Client: The target is an ABM domain-containing protein: MILEHAILPVRSGSEPDFEAAFAKARPLVADQPGCRSVSLSRSIESPNLYLLLIEWDSVEAHTDGFRMSREYESWKTLLHHFYNPFPVVEHFTSVVAR

The starting antibody Fv, with each chain numbered sequentially, is: VH: QVQLQESGPGLVKPSETLSLTCTVSGFPVDENFWHWVRQAPGKGLEWLGVILLDGLTFYNTPFTSRLTISVDTSKNQFSLKLSSVTAADTAVYYCARLISSALDHWGQGTLVTVSS VL: EIVLTQSPDFQSVTPKEKVTITCRASQSVSVILHWYQQKPDQSPKLLIKHATELESGIPSRFSGSGSGTDFTLTINSLEAEDAATYYCQQNYLKLDTFGQGTKLEIK

A model of the two together, with the target as the first chain:
Amino acid sequence: MILEHAILPVRSGSEPDFEAAFAKARPLVADQPGCRSVSLSRSIESPNLYLLLIEWDSVEAHTDGFRMSREYESWKTLLHHFYNPFPVVEHFTSVVAR
Amino acid sequence: QVQLQESGPGLVKPSETLSLTCTVSGFPVDENFWHWVRQAPGKGLEWLGVILLDGLTFYNTPFTSRLTISVDTSKNQFSLKLSSVTAADTAVYYCARLISSALDHWGQGTLVTVSS
Amino acid sequence: EIVLTQSPDFQSVTPKEKVTITCRASQSVSVILHWYQQKPDQSPKLLIKHATELESGIPSRFSGSGSGTDFTLTINSLEAEDAATYYCQQNYLKLDTFGQGTKLEIK
């Protein structure tokens, strides 16, 4: 199990529109093979920053699966224009399990 | 309950435009991906194209110059237009819903015959 | 274009037999490969998604396996109602394709 992590810096003032767009986009990644969970959290300290966490079966499910899909084309169209700057996406393996 | 129903003329003359509508019940048309698939008599399934949540479309390569798929959210419908038809376009046309990469709901199909 | 080639094209089968249908992709589709059943004069019905996931309401005698390029649909104890044409389908990249179909008939 692999954790995808990204801090999403949303253009100030666009937060309600971003949250609505994300709700529409969430099924595009949530229904992908190898996607186990999707969560979006809003920063308390910096309300224009969002934390995206996605659990994958493997890095390849994200990079070779979702990123290559038609769903990803729609994901980009719905969400990417909100970001300034474009986020850094990283993947993590578990060191301590709950 | 999600239901899909194709409608449109059963007969179209060669060189004209084939136009079909899929009426969606039980689910908002702007919250999913919608496909058109066809099947010539006695033949296999042929994918035509898809329209995504944001109106982005992907068409099967032989149809890219002739095919238009569109959505009408006010009527909860999506549509197919295929221009410059020939006898080779005679088929049963299906609309279908995609969820989790698979086509989980299909319309009953409508036969369109291209003939003078 | 990703071509899906099914085998066999046609098979005559006896109830209670185990039946195996294969689908081979011209390049990897990961697990983005689905199986459909189409009975005469009916719309296709989804059986298995993502190579192995049985769709709700489908009898447990149906199973799927494989990943990458080689996939198999298995019917463990065929019933008369399983006489139909079976299609594999991929939508891994931006364009979908279907296999040519496998027709099963009851002896």

Consultant: All structures and binding outcomes here are computed predictions, not measurements.

Client: Would a variant with lysine in place of heavy Ser101 and phenylalanine in place of light Ile32 beat the start?

Consultant: The start has no reliable pose to show the old contacts, but most likely, yes. Lys101 grazes target Gln32, and Phe32 rests on target Pro33. Neither can be credited alone. This becomes the parent, the design that later mutations build on.

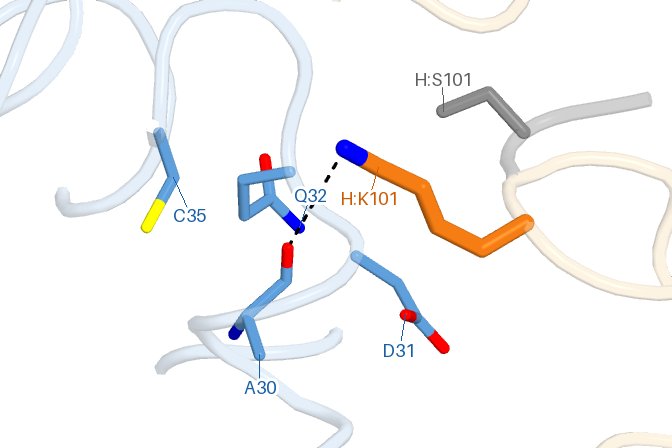
Lysine (orange) in place of heavy Ser101 (gray, overlaid on the new pose), near target Asp31 and Gln32 (blue). Each close-up shows one of several predicted models, with close polar atoms joined by dashes; the discussion ignores those that don't recur across predictions.

Client: Heavy Ser100 brushes target Asp31, and light Phe32 meets target Pro33. How would binding shift with threonine and leucine in their respective places?

Consultant: Probably not at all, so the parent stays. Both contacts persist, though heavy Leu53 leaves target Leu28 and light His50 leaves target Pro33.

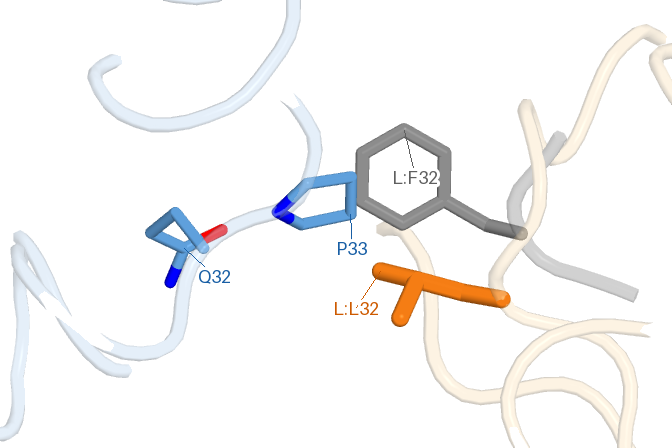
Leucine in place of light Phe32, beside target Gln32 and Pro33.

Client: Heavy Val50 lies against target Arg70, and light Tyr92 hydrogen-bonds to target Asp64's backbone. Is binding better or worse with leucine in place of Val50 and glutamine in place of Tyr92?

Consultant: Far worse, by prediction. No reliable pose remains to show why.

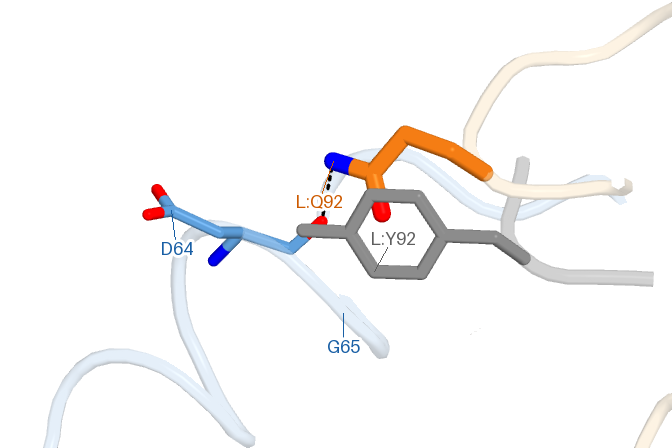
Glutamine in place of light Tyr92, with target Asp64 and Gly65.

Client: Light Asp96 forms a salt bridge with target Arg70. Is binding gained or reduced with glutamate in its place?

Consultant: Likely reduced, and the pose becomes uncertain. The charge is unchanged, so the bridge may depend on aspartate's shorter reach.

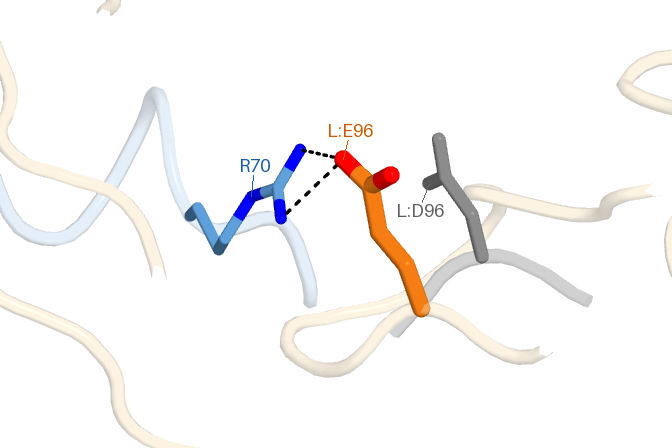
Glutamate in place of light Asp96, with target Arg70.

Client: Light Ser30 has no lasting target contact. Would leucine in its place beat the parent?

Consultant: Most likely, yes, and it carries forward. Leu30 and light Tyr92 both settle against target Asp64, suggesting that the larger side chain covers surface serine cannot reach.

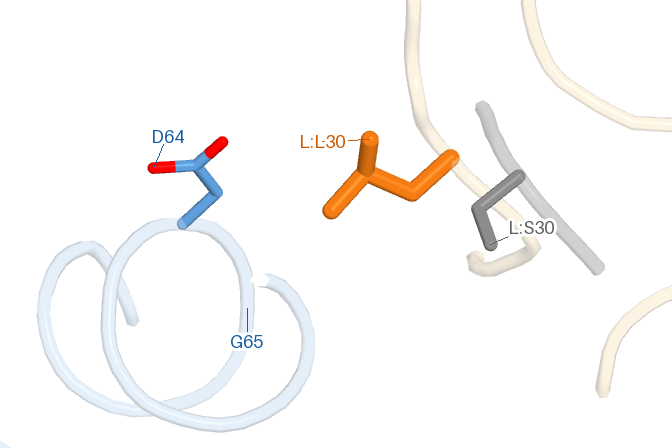
Leucine in place of light Ser30, near target Asp64 and Gly65.

Client: Heavy Leu98 makes no stable contact, while light Phe32 touches target Pro33 and Gly65. How would binding shift with glutamine in place of Leu98 and isoleucine back in place of Phe32?

Consultant: It would probably strengthen, and both are kept. Gln98 hydrogen-bonds to target Arg70 and Glu71, while Ile32 still meets Pro33. An amide both donates and accepts hydrogen bonds, which plausibly suits that charged pair, though its effect isn't isolated.

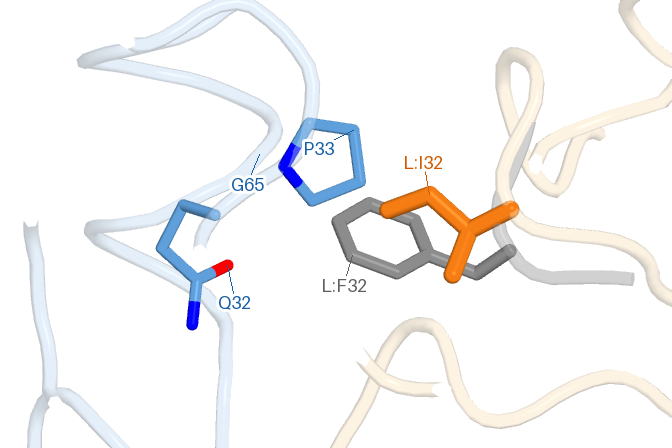
Isoleucine in place of light Phe32, near target Pro33 and Gly65.

Client: Heavy Ile99 has no consistent partner. Would lysine in its place bind better or worse?

Consultant: Neither; the prediction is about the same, and the parent stays. Lys99 forms a salt bridge with target Asp31, perhaps only repaying the cost of pulling both charges from water.

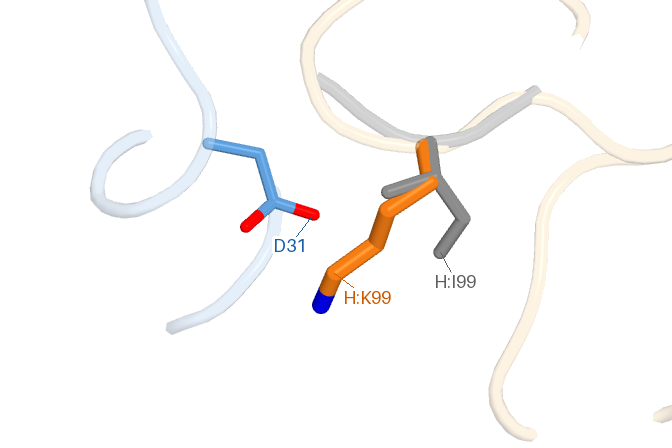
Lysine in place of heavy Ile99, near target Asp31.

Client: Heavy Gln98 bonds to target Arg70 and Glu71, and light Val31 skims target Pro33. Is binding gained or reduced with tyrosine in place of Gln98 and alanine in place of Val31?

Consultant: Reduced, in the model. Tyr98 holds Glu71 but not Arg70, Ala31 loses touch, and light Leu93 drops its backbone bond to Arg70. A looser grip on that arginine may be responsible.

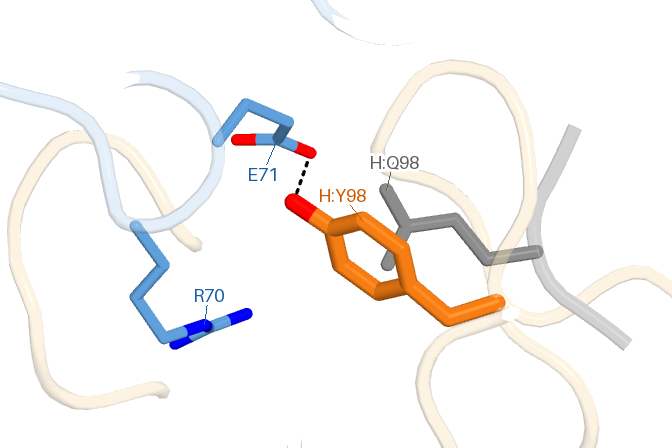
Tyrosine in place of heavy Gln98, beside target Arg70 and Glu71.

Client: Light Tyr92 bonds to target Asp64's backbone and leans on that residue and target Met68. Would arginine in its place, plus lysine in place of the unengaged heavy Ile99, beat the parent?

Consultant: Most likely, yes, and both carry forward. Arg92 keeps only the backbone bond, and Lys99 finds no steady partner here. Lysine alone is neutral, which points to arginine or the combination. The contacts don't explain the gain.

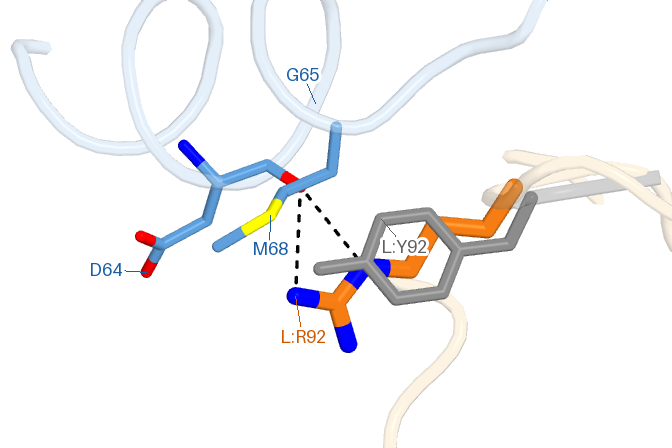
Arginine in place of light Tyr92, near target Asp64 and Met68.

Client: Heavy Phe33 sits against target Leu28 and Glu71, and light Asp96 pairs with target Arg70. How would binding shift with lysine in place of Phe33 and glutamine in place of Asp96?

Consultant: It would likely weaken. Lys33 bridges to target Asp31 and light Asn91 bonds to Arg70, but Gln96 hardly reaches that arginine. Arg70 loses its countercharge and lies near heavy Lys101, which may repel it.

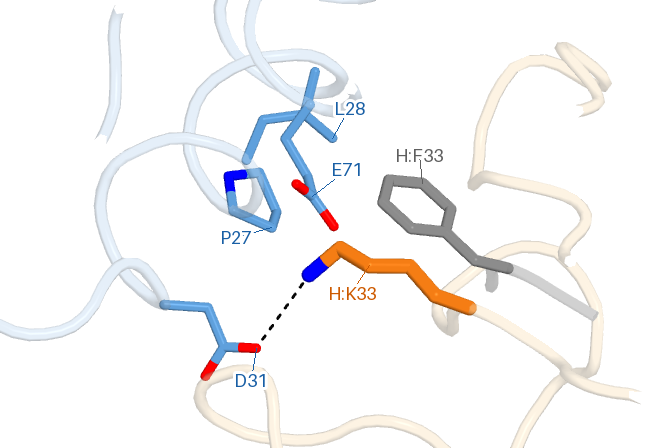
Lysine in place of heavy Phe33, near target Leu28, Asp31 and Glu71.

Client: Heavy Lys101 touches target Pro33 and salt-bridges to target Glu71, while light Leu93 rests on target Met68. Is binding better or worse with arginine in place of Lys101 and glycine in place of Leu93?

Consultant: It is expected to be worse. Arg101 keeps the bridge and adds bonds to target Gln32 and Gly65, but Gly93 only grazes Met68, and heavy-chain contacts with target Ser74 and Leu78 are lost. Glycine may loosen its loop, though either mutation could be responsible.

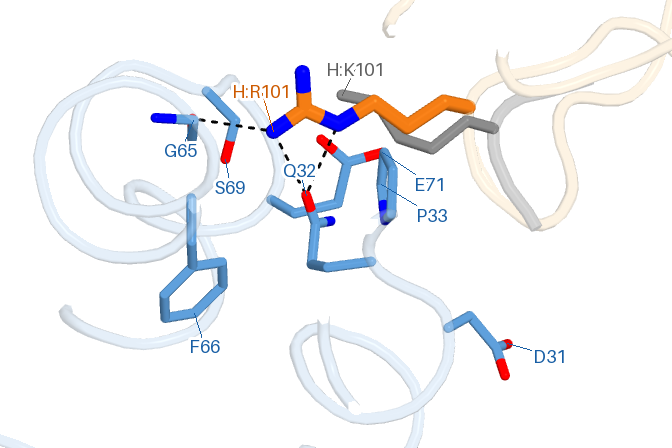
Arginine in place of heavy Lys101, among target Gln32, Pro33, Gly65 and Glu71.

Client: Light Asn91 brushes target Arg70. Light Lys94 lies along target Ser69, hydrogen-bonds to target Met68 and Arg70, and salt-bridges to target Glu73. Is binding gained or reduced with tyrosine in place of Asn91 and histidine in place of Lys94?

Consultant: Greatly reduced, by prediction. Tyr91 engages target Arg70 and Glu71, but His94 loses the Met68 bond and Glu73 bridge. Shorter, mostly neutral histidine probably cannot stand in for lysine, and tyrosine's bulk may also shift the fit.

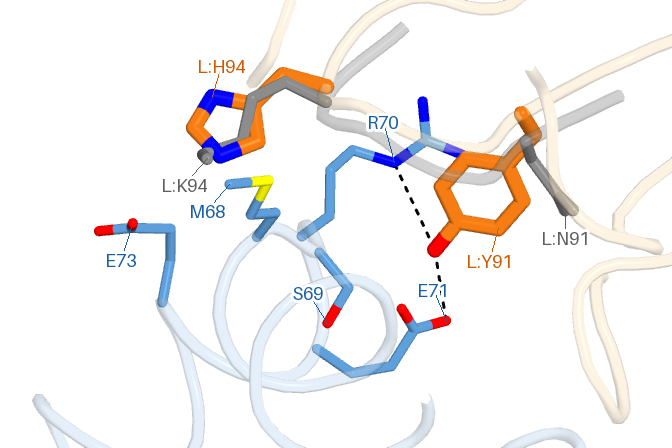
Tyrosine in place of light Asn91 and histidine in place of light Lys94, near target Met68, Arg70, Glu71 and Glu73.

Client: Heavy Lys101 and light Lys94 pair with target Glu71 and Glu73, respectively. Would arginine in place of Lys101 and glycine in place of Lys94 beat the parent?

Consultant: Probably not; it would fall far short. Arg101 again bonds to target Gln32 and Gly65, but both salt bridges vanish, and Gly94 keeps only its backbone bond to target Arg70. The steeper drop than in the other Arg101 variant suggests that Lys94's side chain matters.

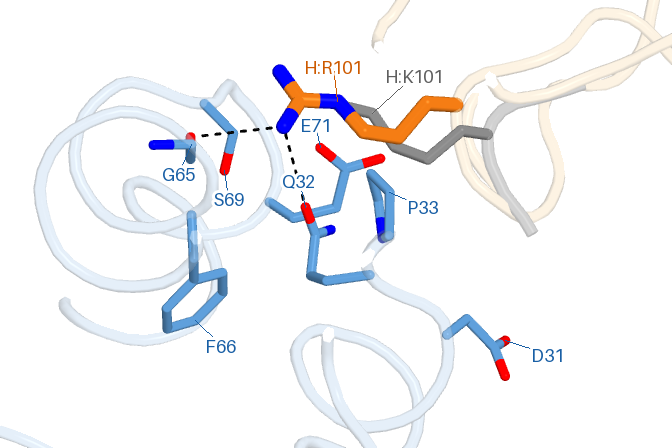
Arginine in place of heavy Lys101, near target Gln32, Gly65, Ser69 and Glu71.

Client: Light Leu95 just grazes target Arg70. How would binding shift with tyrosine in its place?

Consultant: It would probably not shift, so the parent stays. Tyrosine's contact is equally faint, suggesting a peripheral position.

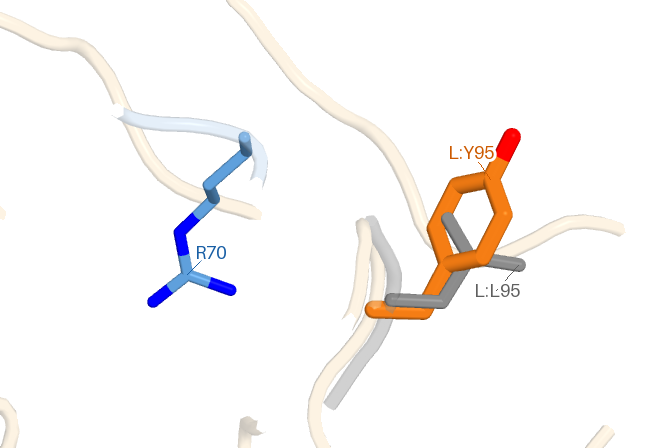
Tyrosine in place of light Leu95, near target Arg70.

Client: Would asparagine in place of heavy Lys101, which spans target Pro33 and Glu71, bind better or worse?

Consultant: Worse, as modelled. Asn101 touches Pro33 but loses Glu71. This lone mutation suggests that lysine's length and charge are useful here.

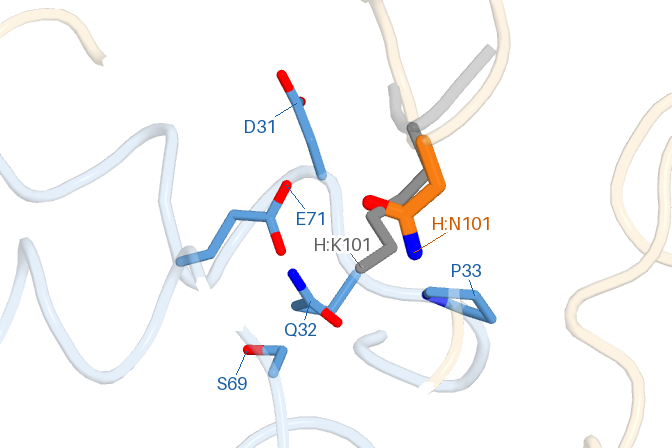
Asparagine in place of heavy Lys101, near target Pro33 and Glu71.

Client: Heavy Phe33 meets target Leu28 and Glu71, and heavy Val50 meets target Arg70. Is binding gained or reduced with leucine in place of Phe33 and tyrosine in place of Val50?

Consultant: Likely reduced. Tyr50 hydrogen-bonds to Arg70 and Glu71, while Leu33 scarcely reaches its neighbours. Both variants that enlarge Val50 fall behind, hinting at limited room, though neither isolates it.

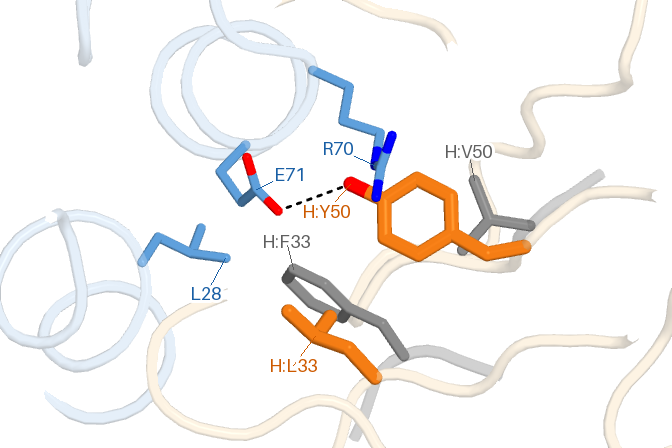
Leucine in place of heavy Phe33 and tyrosine in place of heavy Val50, near target Leu28, Arg70 and Glu71.

Client: Take the partners of target Glu71 and Glu73 again. Would glutamine in place of heavy Lys101 and threonine in place of light Lys94 beat the parent?

Consultant: Probably not; it would fall short. Gln101 hydrogen-bonds to target Gln32 and Glu71, and Thr94 holds only target Arg70. Neutral groups seem to be poor substitutes for the salt bridges.

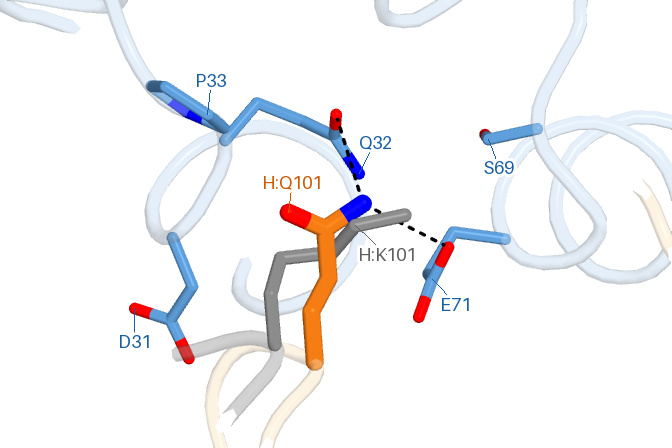
Glutamine in place of heavy Lys101, near target Gln32 and Glu71.

Client: Heavy Phe33 lies against target Leu28 and Glu71, and heavy Ser100 skims target Asp31. How would binding shift with isoleucine in place of Phe33 and tyrosine in place of Ser100?

Consultant: It would probably strengthen, and both are kept. Ile33's contacts are faint, but Tyr100 presses against Asp31 and bonds to it through its own backbone. That may outweigh the lost packing, though the two effects aren't separated.

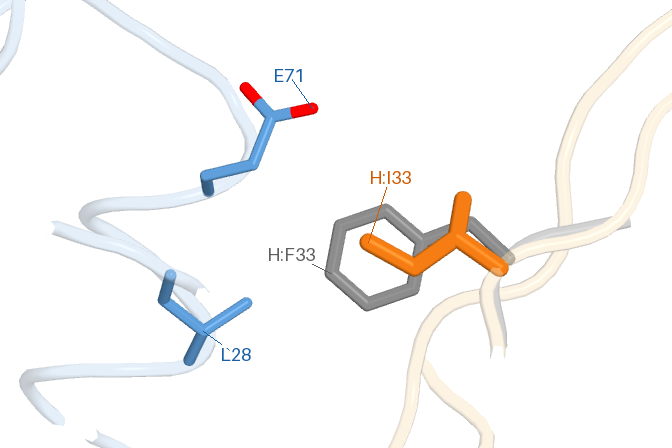
Isoleucine in place of heavy Phe33, near target Leu28 and Glu71.

Client: Which design is best overall?

Consultant: That last variant, with a confidently modelled interface and far better predicted binding than the start: VH: QVQLQESGPGLVKPSETLSLTCTVSGFPVDENIWHWVRQAPGKGLEWLGVILLDGLTFYNTPFTSRLTISVDTSKNQFSLKLSSVTAADTAVYYCARQKYKALDHWGQGTLVTVSS VL: EIVLTQSPDFQSVTPKEKVTITCRASQSVLVILHWYQQKPDQSPKLLIKHATELESGIPSRFSGSGSGTDFTLTINSLEAEDAATYYCQQNRLKLDTFGQGTKLEIK

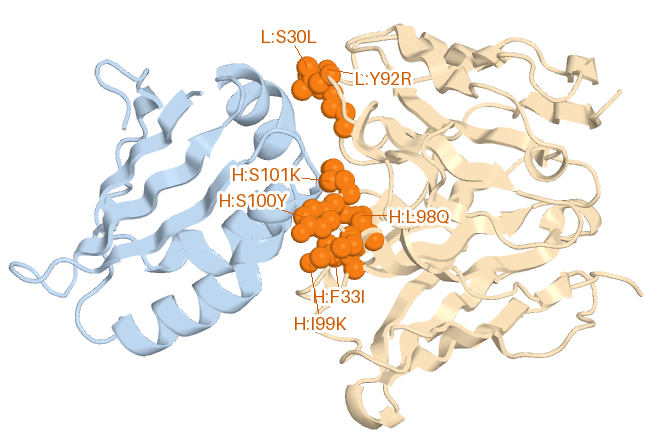
The final complex, with the target pale blue, the binder pale orange and side chains that differ from the start as orange spheres.

Client: What does this target want from a binder?

Consultant: The predictions favor matching the charges on the target helix bearing Arg70, Glu71 and Glu73. That means a short acid at light 96 for Arg70, lysines at heavy 101 and light 94 for the two glutamates, and an amide at heavy 98 spanning Arg70 and Glu71. Heavy Val50, Leu52 and Phe58 give Arg70 nonpolar surroundings.

Around that core, they favor light Leu30 and Arg92 at target Asp64, a hydrophobic residue at light 32 against target Pro33, and heavy Lys99 and Tyr100 at target Asp31, with the tyrosine accompanied by heavy Ile33.

They argue against lengthening or neutralizing light Asp96 and against replacing the glutamate-binding lysines. Paired mutations also caution against bulk at heavy 50 and glycine at light 93 or 94. Extra hydrogen bonds or salt bridges do not reliably improve predicted binding, especially when established contacts are lost.